The target is 24926_t:CDS:1, a protein from Gigasporaceae, and the sequence used here may be a single domain of it. Its site is a long, mostly helical surface where aliphatic and aromatic side chains lie among charged and polar ones.

Target sequence: MLQLSTLKRMLVTFLEEFKRARQSWNDLNDEGFTLANTLVNTKLQERITNNPSDCSPESNDFICLNDDHNILDDKVAILKESLQQIVEKMAKQLTKMKMQILQMEFLLEEACESMGEEFVYNNLLYLSCSLETFGKFIFNYQIGFLILNIL

The starting design is a 65-residue helical minibinder: DDDDLVAIVNLGNDDDIKSIASAMLAEFKKISGIKSPILYKNVYEYFVASLKLKKYKKVLKKVDR

Predicted structure:
């Protein structure tokens, strides 16, 4: 049987854990954005050097055009590994975010079954927000509905 | 193939992601019996993050050719 004080503590905990995971994901995304753009640009440059048909080789072709390709290939491999590591870390934060959403939804469903829907909304909405934020929460709920309806 | 990489590189344009995440949130609201603006905000942010991560995974896959 759920007690109201236990519900309040669990809800605050899930919201804080989600916030930390989101912030960690955002920090990883900033790094990933830079890596991904650099990687794609380097790969496109490598593909150009693999198709030198736009180049007019005018002499005996002992010139090492392949040296530029090898340098770009090494750079691509390094960037790929770095981005792979970032993606793995981001996936872990995404899993944390998903888990907190599911736990919050399950908690609210169990509370509604145990205490009744009106009691839960009246008490958990109040306690998941400060008194000042509680009034703004009701107002923002209506505004949030309008925004998410793509007005 | 190069067009695929260029399309994925447009990682800074969040408009498509936001539109898809909004549609996914609308479907979540139909299934969920819980009406909570805080839950909806977190679900939307999760969908946005998930879609952005999928873009990075596509870049890694396309780089392998």
């Amino acid at each position: 049987m759920l007690q109201l004080s236990t519900l309040k503590r669990m809800l605050v905990t899930f919201l804080e854990e989600f916030k930390r995971a989101r912030q960690s994901w955002n920090d990883l995304n900033d790094e990933g954005f830079t890596l991904a753009n650099t990687l794609v640009n380097t790969k496109l440059q490598e593909r150009i050097t693999n198709n030198p048909s736009d180049c007019s080789p005018e002499s005996n072709d002992f010139i090492c055009l392949n040296d530029d390709h090898n340098i770009l290939d090494d750079k691509v491999a390094i960037l790929k590994e770095s981005l792979q590591q970032i993606v793995e870390k981001m996936a872990k934060q995404l899993t944390k975010m998903k888990m907190q959403i599911l736990q919050m939804e399950f908690l609210l469903e169990e509370a509604c079954e145990s205490m009744g829907e009106e009691f839960v909304y009246n008490n958990l909405l109040y306690l998941s927000c400060s008194l000042e934020t509680f009034g703004k929460f009701i107002f923002n709920y209506q505004i949030g509905f309008l925004i998410l309806n793509i007005l | 193939d190069d067009d695929d990489l260029v399309a994925i590189v447009n990682l800074g344009n969040d408009d498509d992601i936001k539109s898809i995440a909004s549609a996914m949130l609308a479907e979540f609201k139909k299934i969920s019996g819980i009406k909570s603006p805080i839950l909806y905000k977190n679900v939307y942010e999760y969908f946005v993050a998930s879609l952005k991560l999928k873009k990075y995974k596509k870049v890694l896959k396309k780089v392998d050719r």

Every complex of target and binder described here is a model, and every outcome is a prediction drawn from it rather than a measurement. Each variant is made from the incumbent, the best design so far. Substitutions are always in the binder.

The first variant combines G12W, N42V and Y56F. G12 in helix 1 grazes target F33. In helix 3, N42 rests on target F18, while Y56 lies among target N29, G32, F33, A36, V87 and M90, hydrogen bonding to N29 and the F33 backbone. Predicted binding is essentially unchanged, and the starting design stays. W12 meets target F33, V42 adds target I101 and M104, and F56 keeps most of the packing without the hydrogen bonds. The hydroxyl may be dispensable, or the new contacts may offset its loss.

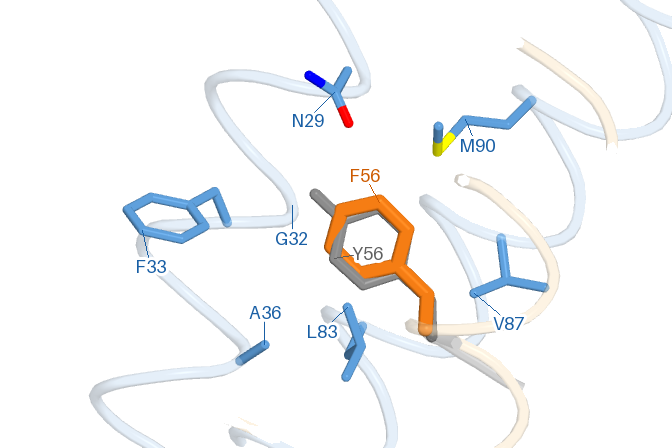
Y56F is shown among target N29, F33, A36 and M90, with the old side chain gray, the new one orange and target residues blue. In every panel, a dashed line is a polar contact in that particular model; a bond that most other predictions lack is treated as absent in the text.

Next come L25Q, V59Y and L60I. L25 in helix 2 has no stable contact. In helix 3, V59 brushes target L39, V40 and L83, and L60 lies against target K80, L83, Q84 and V87. The variant comes out far behind in the prediction. Y59 packs more fully and hydrogen bonds to the target A36 backbone, and Q25 reaches target F145, but I60 loses target K80. The binder shifts and helix 1 loses target V40 and L44, which may outweigh the gains.

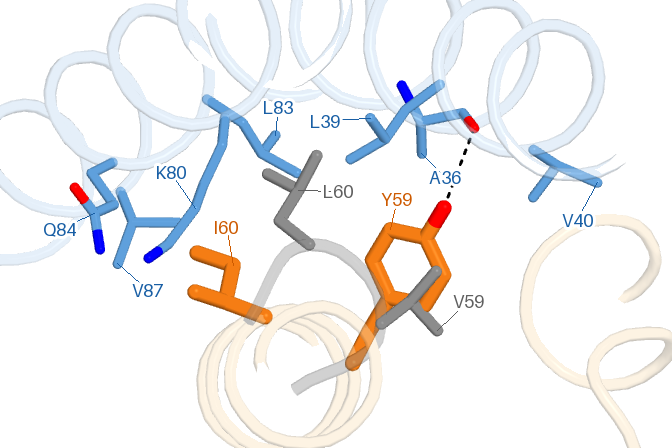
L60I and V59Y appear near target A36, L39, L83 and V87, with the old binder laid onto the new pose.

K35F, P37W and Y46Q alter two residues without steady contacts and a helix 3 tyrosine that lies across target L94, M97, K98 and I101. Predicted binding is greatly reduced. No reliable pose emerges. Losing a broad ring from this largely nonpolar patch is a plausible cause, though the two added aromatics may contribute.

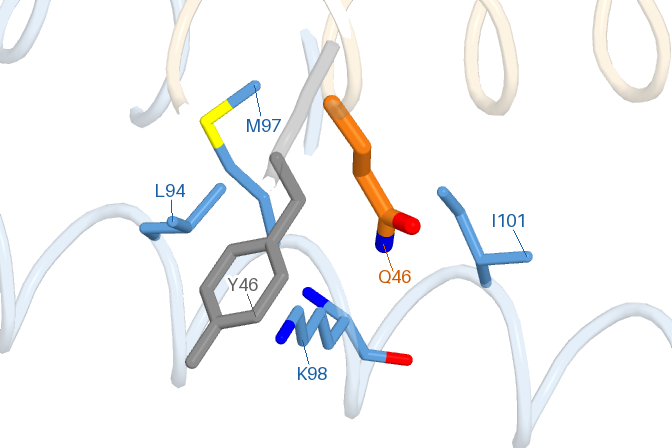
Y46Q is shown beside target L94, M97, K98 and I101.

In the variant with V9L, P37I and V59A, the original V9 contacts target V40, P37 has no steady partner, and V59 lightly touches target L39, V40 and L83. It is far inferior by the score. I37 finds target Y121 in a shifted pose, but neither L9 nor A59 holds a contact, suggesting a loosened grip around target V40.

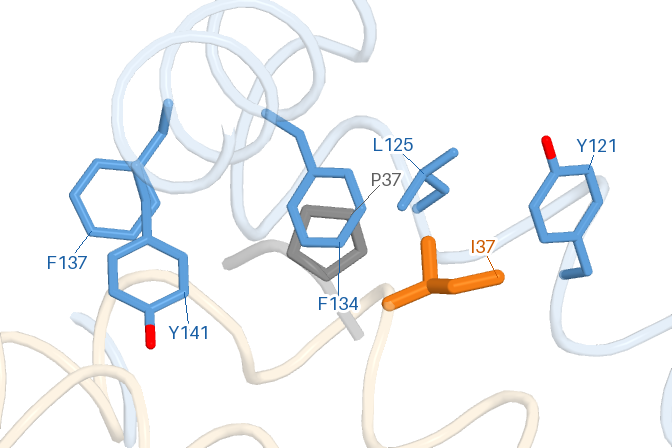
P37I is drawn with target Y121, L125, F134, F137 and Y141.

D4E, G33P and I34V change helix 1 and the loop before helix 3. Of the old residues only I34 has steady partners, target L108 and E109. Predicted binding is improved, and this variant becomes the incumbent. P33 settles against target E105 and E109, V34 keeps the isoleucine's partners, and E4 has none. Proline may stiffen the loop while adding contact surface, although its effect is not isolated.

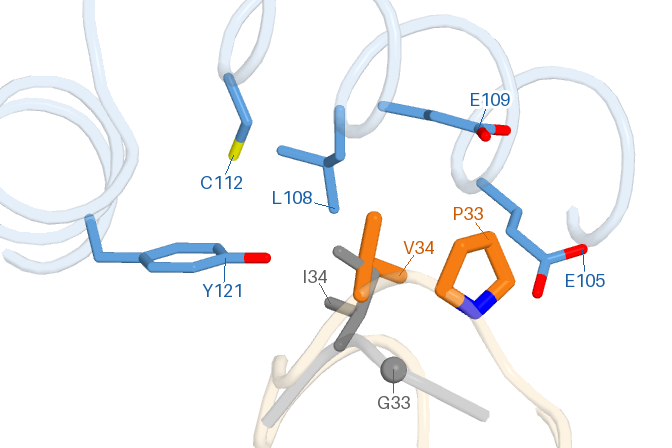
I34V and G33P are shown near target E105, L108 and E109.

F28Y, K41A and F47D involve residues with little direct contact: F28 in helix 2 grazes target E105, K41 in helix 3 grazes target E132, and F47 has no steady partner. The set is predicted to destabilize the complex severely. The binder cannot be placed with confidence, and the old contacts do not explain why. One possibility is that F47 supports the binder's own core, where aspartate would be costly.

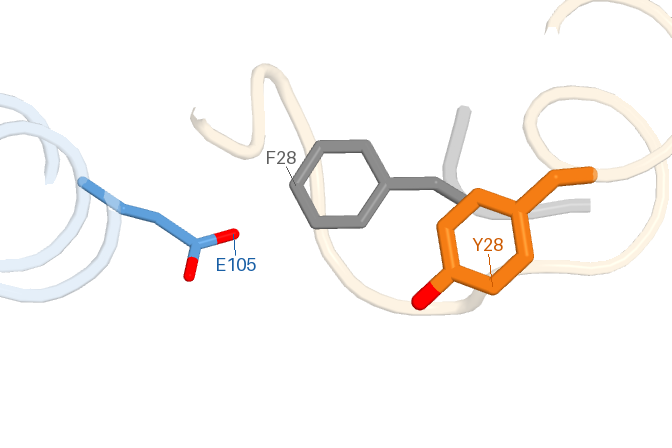
F28Y appears beside target E105, with the variant laid onto the incumbent's pose.

L39M, L53M and Y56Q all fall in helix 3. Binder L39 contacts target I101, M104 and E105, L53 contacts target V87, M90, A91 and L94, and Y56 occupies its niche by target N29 and F33. This variant falls far behind in the prediction, with no dependable pose. Flexible side chains probably replace the shaped leucines and flat ring poorly.

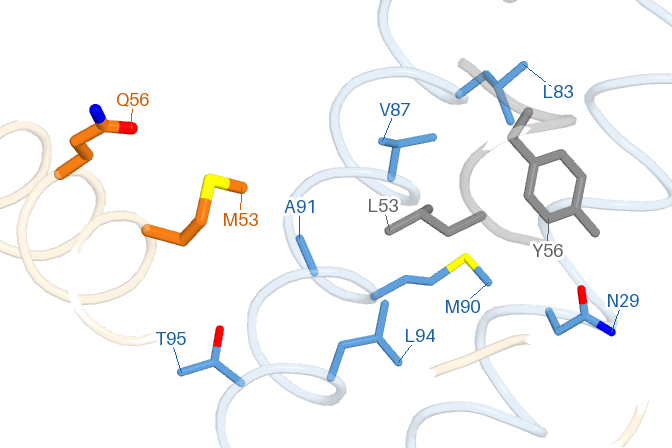
Y56Q and L53M are overlaid on the incumbent's pose near target N29, V87, M90 and L94.

Another variant carries L11M, V34F and Y46R. L11 rests on target F33, V34 on target L108 and E109, and Y46 on the patch from target L94 to I101. Predicted binding drops sharply. No trustworthy pose results, but arginine would bring positive charge near target K98 and cover the nonpolar patch poorly.

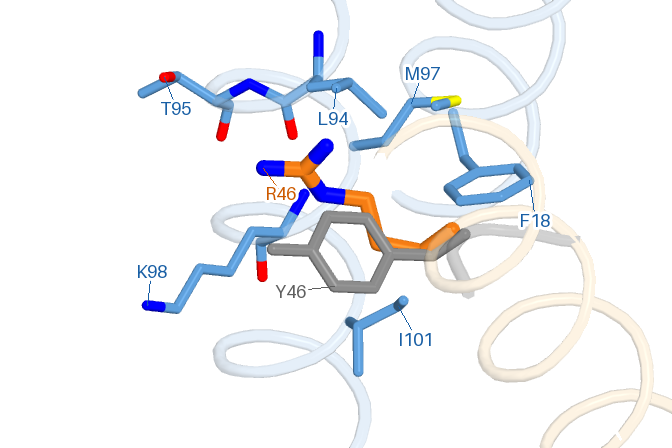
Y46R is overlaid on the incumbent's pose beside target L94, M97, K98 and I101.

L11I, Y56R and K57L replace the leucine on target F33, the tyrosine by target N29 and a helix 3 lysine leaning on target V87. Together they are predicted to weaken binding greatly. The binder's placement is again uncertain. A charged, flexible arginine seems ill suited to the ring's niche, though the other substitutions may share responsibility.

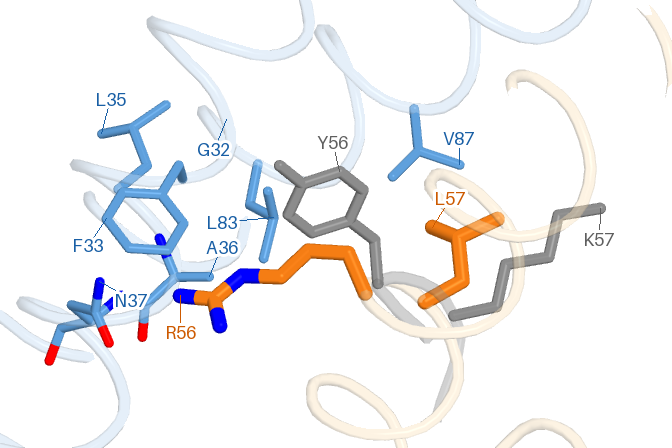
Y56R and K57L are laid onto the incumbent's pose near target G32, F33, A36 and V87.

I8F, K57R and V59F follow. I8 in helix 1 has no steady contact, K57 leans on target V87, and V59 only skims target L39, V40 and L83. The variant is superior by the score and becomes the incumbent. F8 now covers target F33, A36, N37 and V40, and F59 sits against target A36, L39, V40 and L83, while R57 makes only glancing contacts. In the adjusted pose, binder D1 and E4 reach target R47 and K43, respectively. The two rings likely fill nonpolar space that the smaller residues left open.

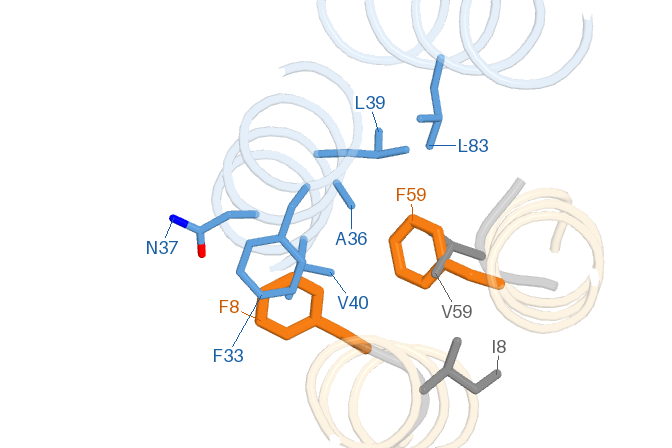
V59F and I8F are shown with target F33, A36, N37, L39, V40 and L83.

V34I, S36R and Y56M change the valine on target L108 and E109, a loop serine grazing target M104 and L108, and the tyrosine bonded to target N29 and F33. Predicted binding is reduced. M56 keeps only target G32 and V87 and forms no hydrogen bonds, while I34 and R36 barely reach the target. Methionine appears to fill the niche incompletely, and the thinner loop contacts may add to the cost.

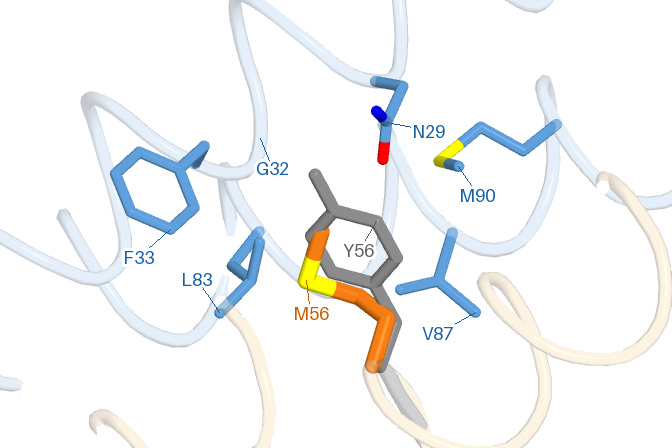
Y56M is drawn among target N29, G32, F33, L83, V87 and M90.

With D1S, N42A and D64S, the contacts at stake are a backbone hydrogen bond to target R47, packing against target F18 and a salt bridge to target K80, respectively. The prediction is about level, so the incumbent stays. Both serines touch only lightly, while A42 keeps target F18 and adds target I101. The terminal polar contacts may be worth little, as is common where water competes for them.

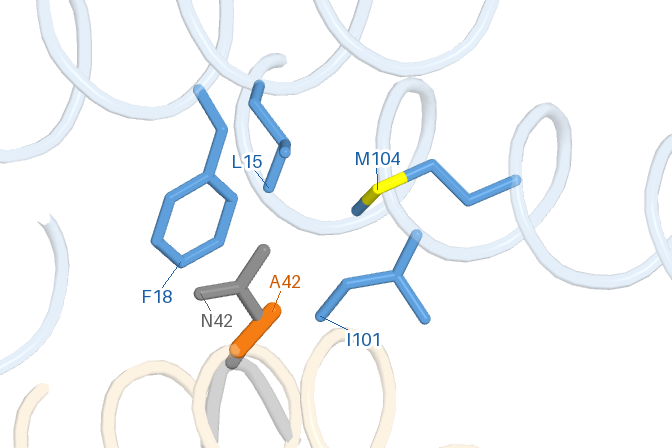
N42A is shown near target L15, F18, I101 and M104.

F8L, I38L and V63L put leucine at three sites. F8 covers the patch around target A36, I38 meets target L15, and V63 touches target L39 while its backbone bonds to target K43. Predicted binding is about the same, and nothing is carried forward. L8 and L38 keep their predecessors' partners, and L63 trades the hydrogen bond for packing on K43. Position 8 therefore seems to need nonpolar bulk of suitable shape more than aromaticity.

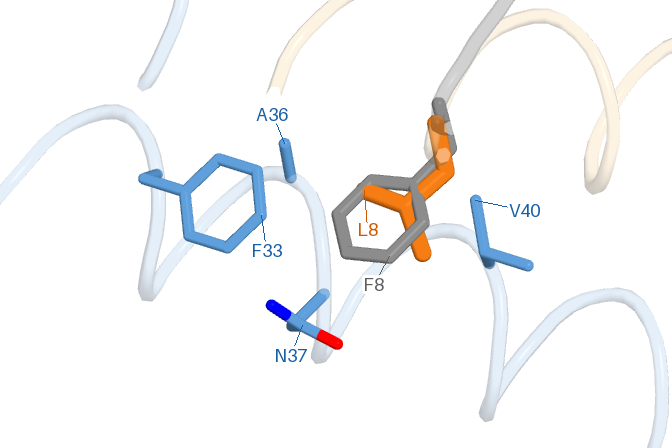
F8L appears with target F33, A36, N37 and V40.

K52L, L53V and Y56Q act on the middle of helix 3, where K52 lies along target W25, L53 meets target V87 and A91, and Y56 bonds to target N29. The variant is much inferior by the score. It yields no convincing pose. Besides the lost ring, valine's shorter reach and weaker helix preference could matter.

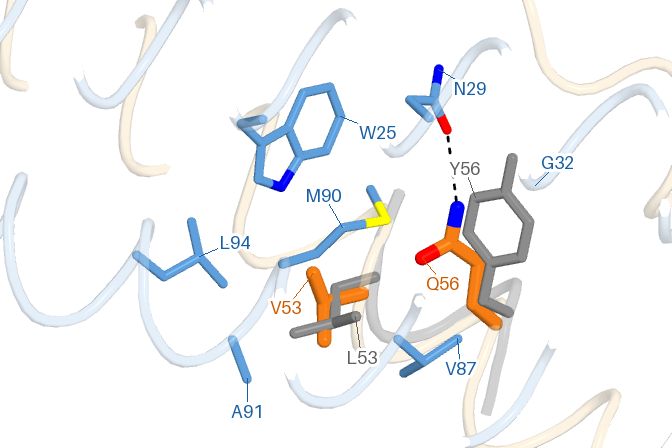
Y56Q and L53V are shown with target W25, N29, V87, M90 and A91.

P33G, V34I and F59V restore three starting residues. P33 and V34 contact target E105, L108 and E109 between them, and F59 contacts target A36, L39, V40 and L83. The reversal is predicted to weaken binding greatly. I34 keeps the valine's partners, but G33 loses the proline's, V59 only brushes the target, and binder F8 leaves target F33. This points to P33 and F59 as the likelier contributors, without separating them.

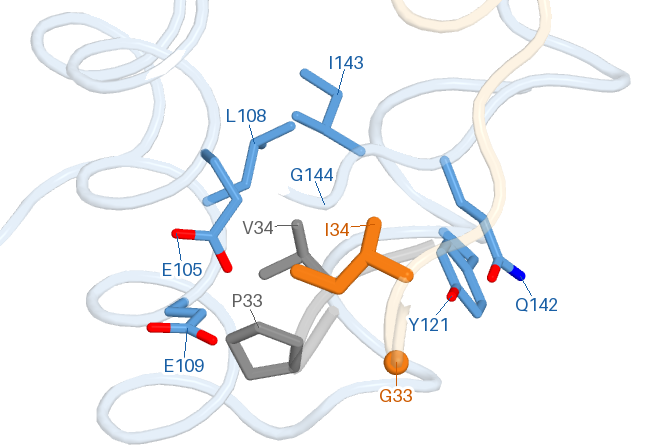
V34I and P33G are drawn near target E105, L108, E109 and Y121.

L25A, S36H and E45K replace a leucine with no steady contact, the serine grazing target M104 and L108, and a helix 3 glutamate that touches target F18 and forms a salt bridge with target R22. The variant comes out behind in the prediction. H36 gains target L124 and A25 remains without a partner, but K45 sets a positive charge beside target R22. Turning attraction into repulsion is the likely cost.

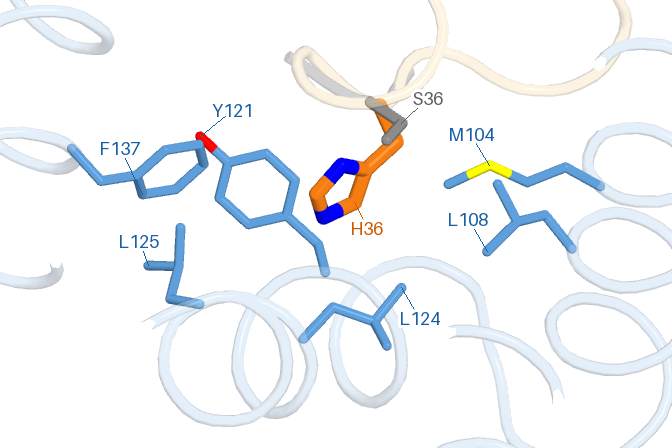
S36H is shown among target M104, L108, Y121 and L124.

S32D, P33M and Y56Q alter the loop serine that hydrogen bonds to target E105, the proline on target E105 and E109, and the tyrosine by target N29. Predicted binding is far lower, and the pose is unresolved. Aspartate could be repelled by the target glutamates, compounding the loss of the proline and the aromatic ring.

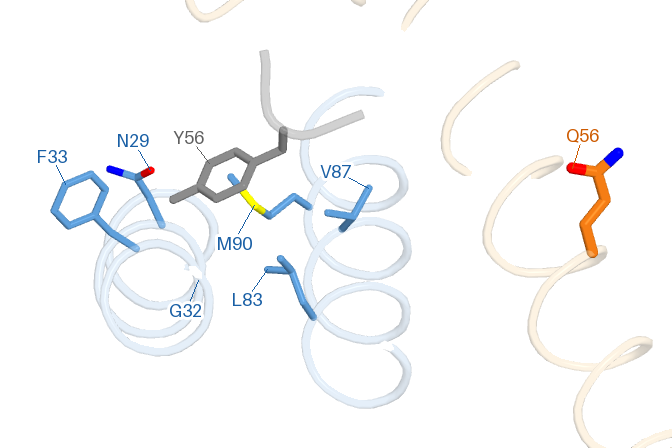
Y56Q is laid onto the incumbent's pose among target N29, G32, F33 and M90.

E45W, A49R and F59L change the glutamate paired with target R22, a helix 3 alanine against target W25, and the ring on target A36, L39, V40 and L83. They are predicted to destabilize the complex strongly. R49 reaches target W25 and M97, but W45 holds no contact, L59 loses target L39 and L83, and helix 1 gives up several contacts as the pose moves. The missing salt bridge and thinner packing probably both count.

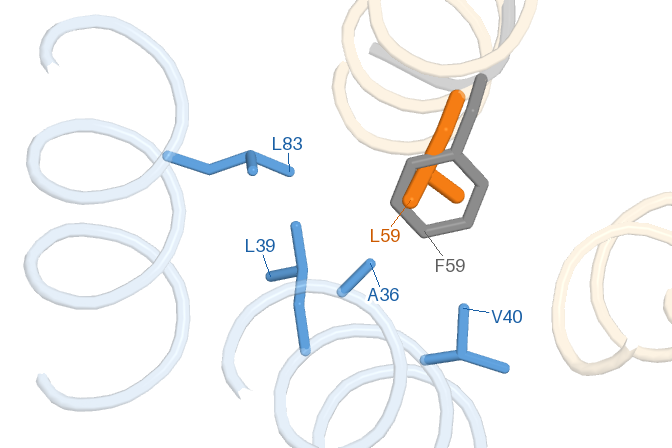
F59L is shown beside target A36, L39, V40 and L83.

The best design overall carries D4E, I8F, G33P, I34V, K57R and V59F. It comes out far ahead of the start in the prediction, and its modeled interface is confident.

Final sequence: DDDELVAFVNLGNDDDIKSIASAMLAEFKKISPVKSPILYKNVYEYFVASLKLKKYRKFLKKVDR

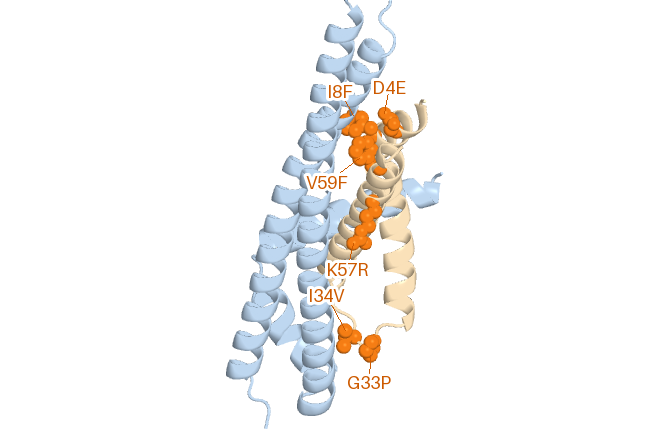
The whole final complex is shown with the target pale blue, the binder pale orange and side chains that differ from the start as orange spheres.

The predictions favor a binder that lays a long, largely nonpolar helix face along this target, with support at both ends. Because substitutions come in groups, each position's role is inferred. At the center, the favored designs keep Y46 against target L94, K98 and I101, L53 against target V87 and A91, and an aromatic ring at position 56 by target N29 and F33. At one end, the predictions favor phenylalanine at binder position 59 and phenylalanine or leucine at 8, together covering target A36 and V40. At the other, they favor a loop with S32 and P33 against target E105. Binder E45 suits the charge of target R22, while position 42 and the terminal aspartates D1 and D64 appear more tolerant.

The predictions disfavor variants with glutamine or arginine at binder positions 46 or 56, methionine at 56, or a smaller residue or tyrosine at 59. They also argue against placing like charges beside target R22 or E105, and against gaining a local contact at the price of pulling helix 1 away from the target.